# Variants of a minibinder against a TRASH domain-containing protein

The starting design was a helical minibinder of 78 residues that rested its third and fourth helices against the target, a TRASH transcription regulator C-terminal prokaryotic domain-containing protein from Acidobacteriota. All structures and binding outcomes came from computed predictions of the interface, not from measurements.

Target sequence: MLPMLLTLAAVVAPAPAAKPATNTKCPVMGDKIDAKKSPKVVVRGQEYYICCNSCKAKLEKDPDKYLNKDGSPKNAK

Starting design: PSKLERAIMNLTNYAKSQGVGGRFARALRRFRRDYARRPFEAARRLSRALRRALGGYMSPEMHALLMDFYDAVFEANE

Modelled complex:
């Protein structure tokens, strides 16, 4: 009988869930968001609704351009 | 010209090419009136005015021009 392989199962805690999106306009273009249809992106633990893949890429690449330090979109005003 | 002015010129040329140059020019005057106080709201209104003038259609070219315009607004208001 083969010796049993003892596998060390590392228990890796899942990353904390991102905070749910609350924005009503795309942080990049300011387009109105449809929460049922709009795709989301996670940036630094916060979800954001976005209007398009180009907006997703811009927000991921340079979040400080579009977001205040508290994570709120600069264009919300 | 600044990046913002170039983006505005490109939007203006696009609006003219689509037959809505006059309507866009009026919306642009409102944008320039309001921009200093509320630049992002002014930018959204200009974008919405162009989109409405074109029946809600967003061509790939219009989308790229609007993305450049928003980038320029963000950069001018850091």
């Amino acid at each position: 009988m083969l010796p049993m392989l003892l596998t060390l199962a590392a228990v890796v805690a899942p990353a904390p869930a991102a905070k749910p999106a609350t924005n009503t306009k795309c942080p990049v273009m300011g387009d109105k968001i449809d929460a049922k249809k709009s795709p989301k992106v996670v940036v630094r633990g916060q979800e954001y609704y976005i209007c398009c893949n180009s907006c997703k890429a811009k927000l991921e690449k340079d979040p400080d351009k579009y977001l205040n330090k508290d994570g709120s979109p600069k264009n919300a005003k | 010209p600044s990046k913002l002015e170039r983006a505005i010129m490109n939007l203006t040329n696009y609006a003219k090419s689509q037959g809505v140059g006059g309507r866009f020019a009026r919306a642009l005057r409102r944008f320039r009136r309001d921009y200093a106080r509320r630049p992002f709201e002014a930018a959204r209104r200009l974008s919405r005015a162009l989109r409405r003038a074109l029946g809600g259609y967003m061509s790939p070219e219009m989308h790229a021009l609007l993305m450049d315009f928003y980038d320029a607004v963000f950069e001018a208001n850091e």

On binder helix 4, His63, Leu66, Met67 and Tyr70 gathered around Met29 in a target loop. Further along, Phe74 lay against target Val28 and Tyr66, while Asp71 and Glu75 paired with target lysines. From helix 3, Phe40 and Arg44 leaned on target loops, and Arg51 formed a salt bridge with target Asp31. Each variant was made from the best design so far, the current lead, and only improvements were carried forward.

1. Asp71Pro replaced a helix 4 aspartate that formed salt bridges with target Lys58 and Lys65 and a hydrogen bond with Tyr66. The mutation sharply lowered predicted affinity. No reliable bound arrangement emerged, probably because proline both removed the charge and disrupted the helix.

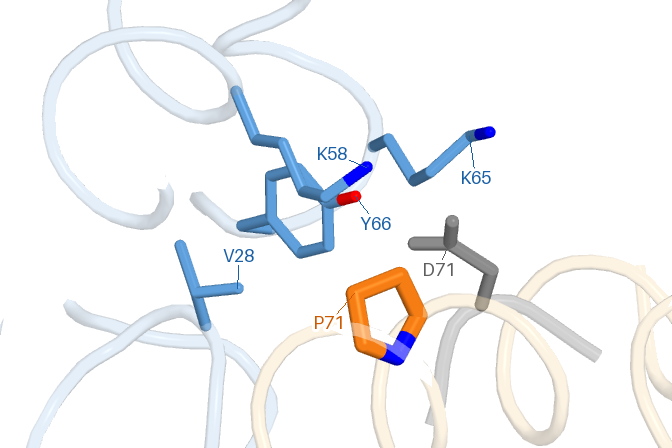
Asp71Pro, with the old side chain gray, the new one orange, and target Val28, Lys58, Lys65 and Tyr66 blue. These views use one predicted model apiece and draw its polar contacts as dashes; some don't hold up in repeat predictions, and the text doesn't count them.

2. Glu78Pro changed the binder's last residue, which sat in a loop and grazed target Lys65. In this binder, the mutation boosted predicted binding, and the variant became the current lead. Proline only brushed target Lys74, so the contacts did not explain the gain, though a stiffer chain end may have helped.

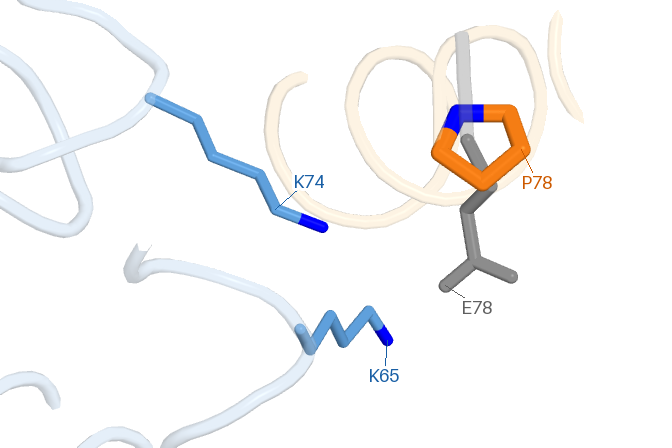
Glu78Pro beside target Lys65 and Lys74.

3. Phe40Ala removed a helix 3 ring that rested on target Lys74 and Asn75. With alanine introduced, predicted affinity fell steeply. The binder could no longer be placed with confidence, suggesting that a methyl group was too small to maintain this part of the interface.

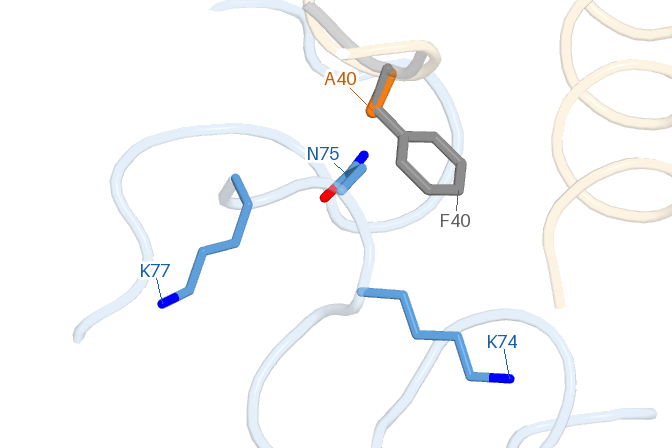
Phe40Ala laid onto the earlier design's pose, with target Lys74, Asn75 and Lys77.

4. Met58Glu altered a binder loop residue that had no consistent contact with the target. The variant was predicted to underperform the current lead by a wide margin. It gave no dependable pose, a result that direct contacts could not explain. Methionine may have supported the binder's own fold in a way that charged glutamate could not.

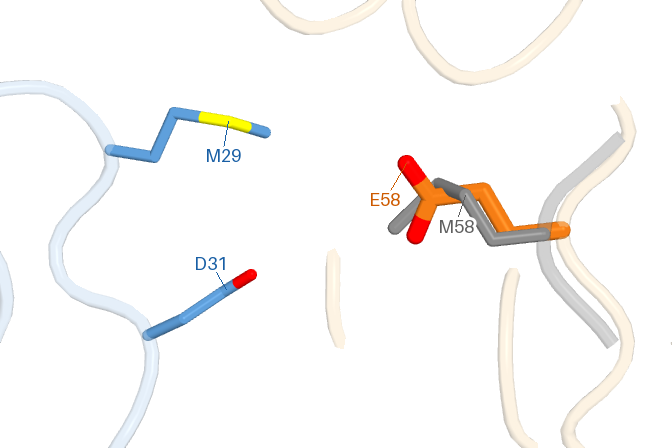
Met58Glu laid onto the earlier design's pose, with target Met29 and Asp31.

5. Pro78Tyr put a large aromatic residue at the binder's end, where proline lightly touched target Lys74. Its effect was a much lower predicted affinity. No convincing complex was modelled. So slight a contact hardly accounted for the loss, which may have reflected added bulk or a less constrained backbone.

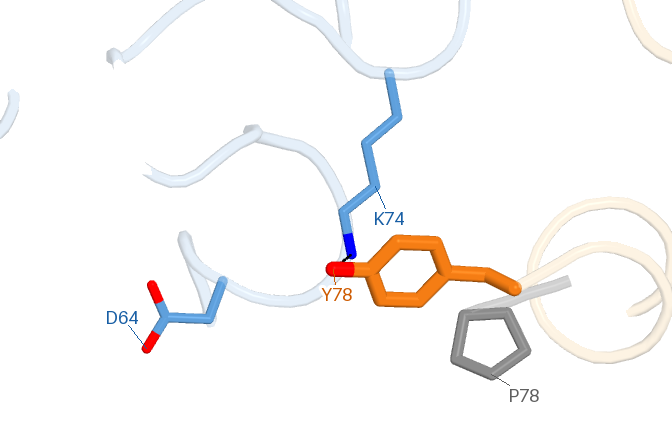
Pro78Tyr with target Asp64 and Lys74.

6. Tyr70Phe removed the hydroxyl from a helix 4 tyrosine that lay against target Met29 and hydrogen-bonded to its backbone. The mutation improved modelled binding and joined Pro78 in the current lead. Phenylalanine kept the packing without the hydrogen bond, which perhaps had not repaid the cost of taking the hydroxyl out of water.

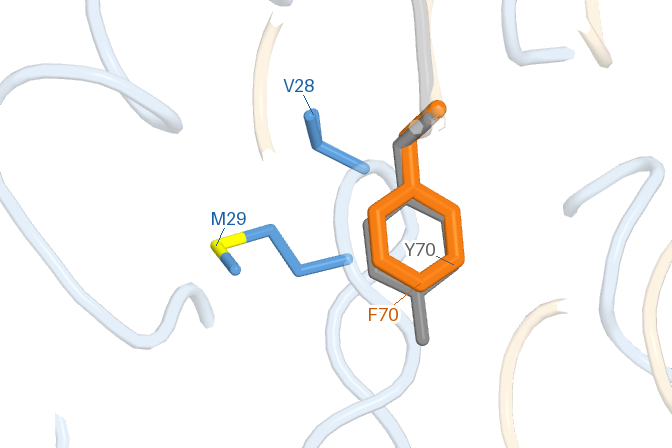
Tyr70Phe next to target Val28 and Met29.

7. Glu75Gln neutralized a helix 4 glutamate that ran alongside target Lys65 and formed a salt bridge with it. With glutamine in place, computed affinity dropped sharply. The amide made only glancing contact with Lys65. Binder His63 also lost its packing against target Met29, and binder Asp71 its salt bridge to Lys58. Since glutamine is about the size of glutamate, the missing charge was the likely cause.

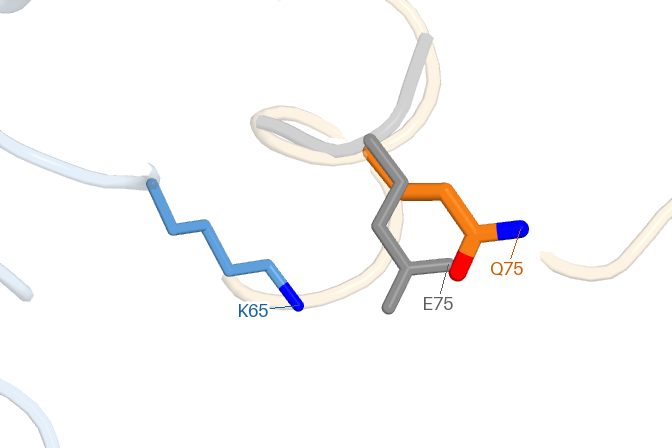
Glu75Gln and target Lys65.

8. Glu75Asp shortened the same partner of target Lys65 while preserving its charge. The variant outperformed the current lead in predicted binding and replaced it. Aspartate kept the salt bridge without the packing, while binder Asp71 lost its links to target Lys58 and Tyr66. The contacts alone did not explain the gain, but a shorter acid may give up less freedom on pairing with lysine.

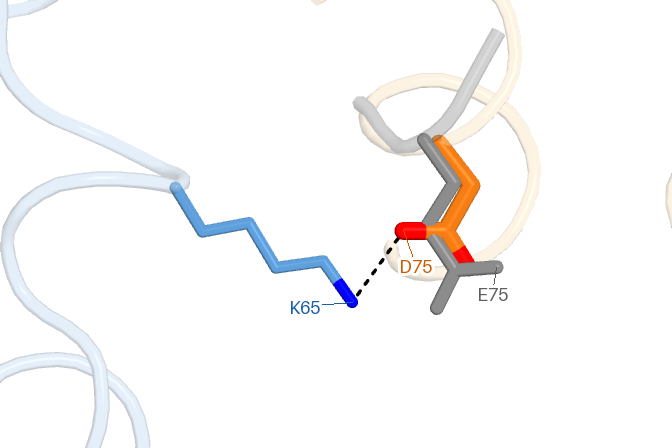
Glu75Asp beside target Lys65.

9. Phe70Met exchanged the helix 4 ring resting on target Met29 for a flexible nonpolar chain. It left predicted affinity about unchanged, and phenylalanine was retained. Methionine covered the same target residue, implying that hydrophobic contact mattered more here than aromaticity.

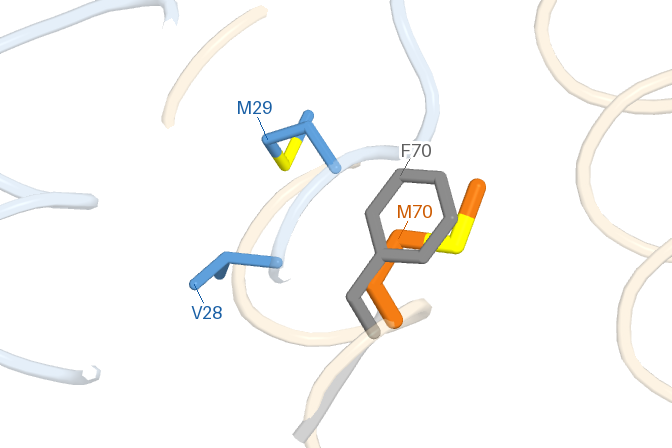
Phe70Met with target Val28 and Met29.

10. Phe74Trp enlarged the helix 4 ring nestled among target Val28, Lys65, Tyr66 and Asn75. In this binder, the mutation greatly reduced predicted binding. Tryptophan hydrogen-bonded to the backbone of target Val28 and pressed against Lys65, Tyr66, Lys74 and Asn75. However, binder Phe40 lost its packing against target Lys74, and binder Arg44 its hydrogen bond to the Asn75 backbone. The larger ring probably crowded the site and disturbed the fit of helix 3.

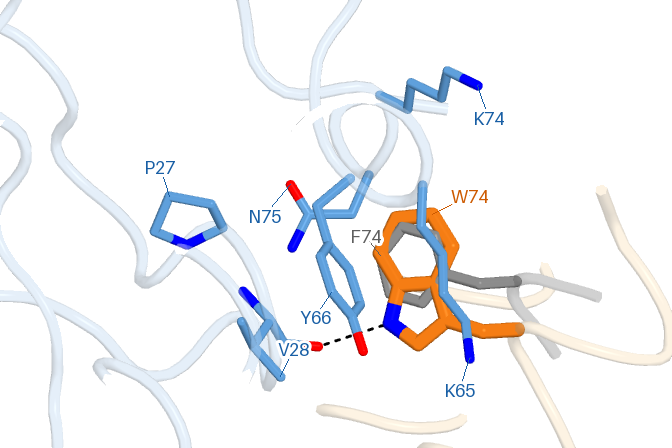
Phe74Trp among target Pro27, Val28, Lys65, Tyr66, Lys74 and Asn75.

11. Phe70Trp enlarged the binder ring that contacted target Met29. With tryptophan introduced, modelled affinity held roughly steady, and the mutation was not adopted. The indole hydrogen-bonded to the Met29 backbone and lay against target Met29, Gly30 and Asn75, while binder Met67 lost its packing against Cys55. These gains and losses may have cancelled.

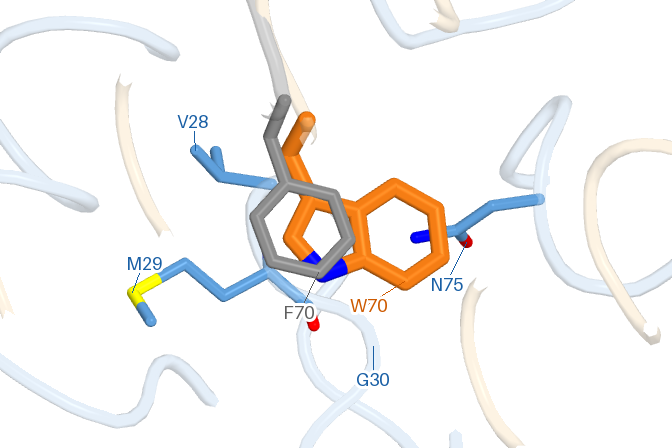
Phe70Trp with target Val28, Met29, Gly30 and Asn75.

12. His63Tyr changed a helix 4 histidine that, in the current lead, only skimmed target Met29, Cys52 and Ser54. The variant fell far short of that lead in predicted binding. Tyrosine made fuller contact with Met29, so the contacts offered no clear reason for the loss.

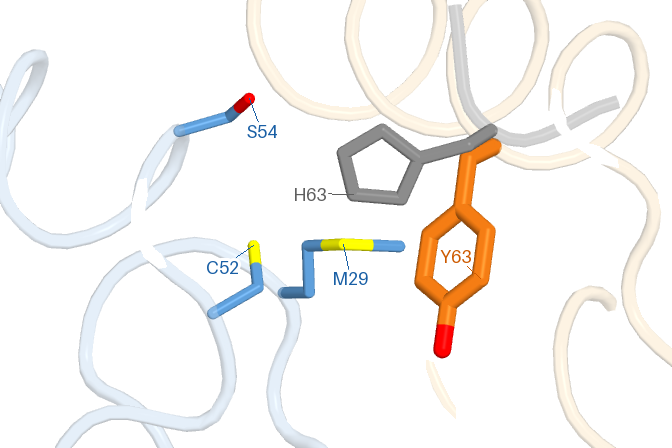
His63Tyr near target Met29, Cys52 and Ser54.

13. Leu66Val shortened another helix 4 side chain lying against target Met29. The mutation kept expected affinity about the same and was not carried forward. Valine scarcely reached Met29, and binder Arg44 lost its packing against target Lys25 and its hydrogen bond to the Asn75 backbone. These contacts appeared dispensable, at least in this setting.

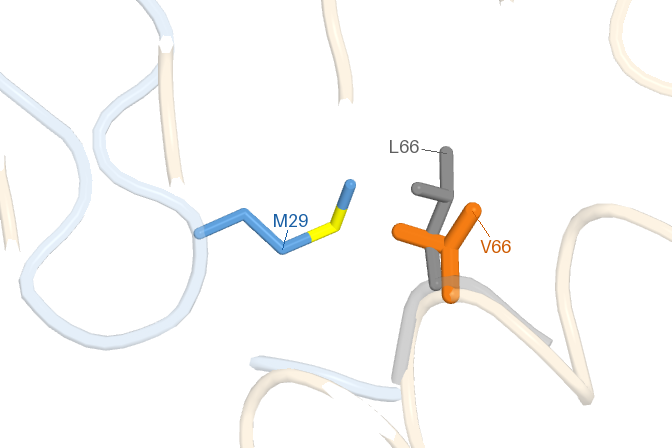
Leu66Val and target Met29.

14. Pro78Ser placed a small polar residue at the binder's end, in place of the proline that brushed target Lys74. The mutation reduced computed binding. Serine made the same faint contact, which suggested that proline's advantage over serine, tyrosine and glutamate lay in its constrained backbone.

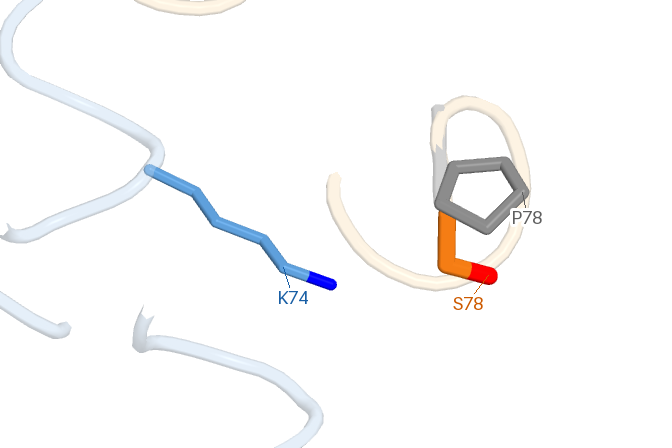
Pro78Ser beside target Lys74.

15. His63Asn substituted a smaller amide for the binder histidine that grazed target Met29, Cys52 and Ser54. With asparagine present, predicted affinity fell a long way. Only a light touch on Met29 remained. Because both a larger and a smaller replacement fared badly, histidine's particular shape or polarity may have mattered, although its sparse contacts did not show how.

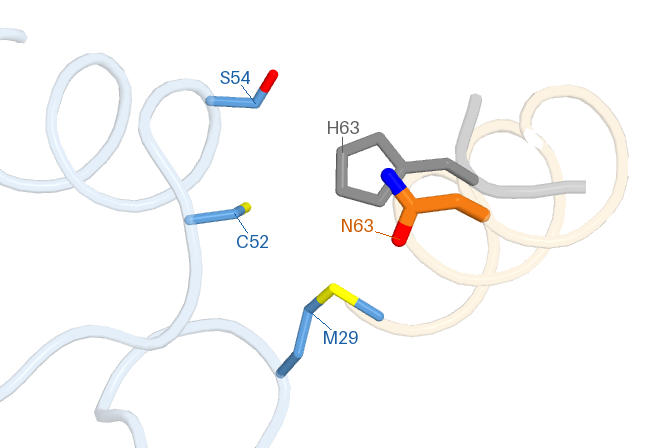
His63Asn with target Met29, Cys52 and Ser54.

16. Asp75Leu replaced the helix 4 acid paired with target Lys65 by a nonpolar residue of similar shape. The variant was predicted to bind far more weakly than the current lead. Leucine lay against the lysine but could form no salt bridge. As with glutamine, the likely explanation was the loss of negative charge.

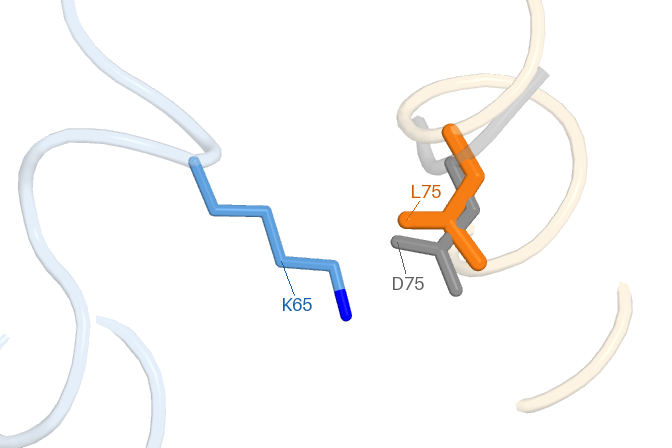
Asp75Leu next to target Lys65.

The best design overall was variant 8, Tyr70Phe+Glu75Asp+Glu78Pro. It ranked far above the starting design in predicted binding, and its interface was modelled with confidence.

Final design: PSKLERAIMNLTNYAKSQGVGGRFARALRRFRRDYARRPFEAARRLSRALRRALGGYMSPEMHALLMDFFDAVFDANP

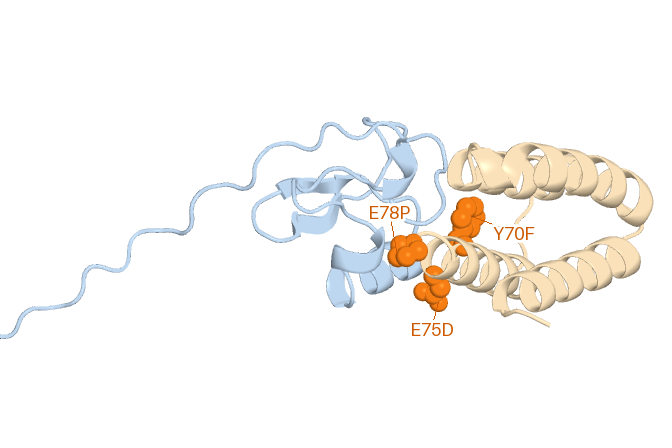
The whole final complex, with the target pale blue, the binder pale orange and the side chains that differ from the start as orange spheres.

Against this target, the predictions favored nonpolar contact around Val28 and Met29, combined with negative charge facing Lys65. Binder position 75 needed an acid, with aspartate ahead of glutamate. Binder Asp71 paired with the same lysine, although its only replacement, proline, could not separate the role of charge from that of helix shape. Phenylalanine was preferred to alanine at binder position 40 and to tryptophan at 74. Position 70 accepted phenylalanine, methionine or tryptophan, with tyrosine less favored, and position 66 accepted leucine or valine. Binder Arg44, Arg51 and Met67 also formed part of the interface but were never varied.

The predictions further favored keeping binder Met58, His63 and Pro78, despite their having little or no contact with the target. They argued against proline at 71, a neutral side chain at 75, a loss of bulk at 40 and extra bulk at 74.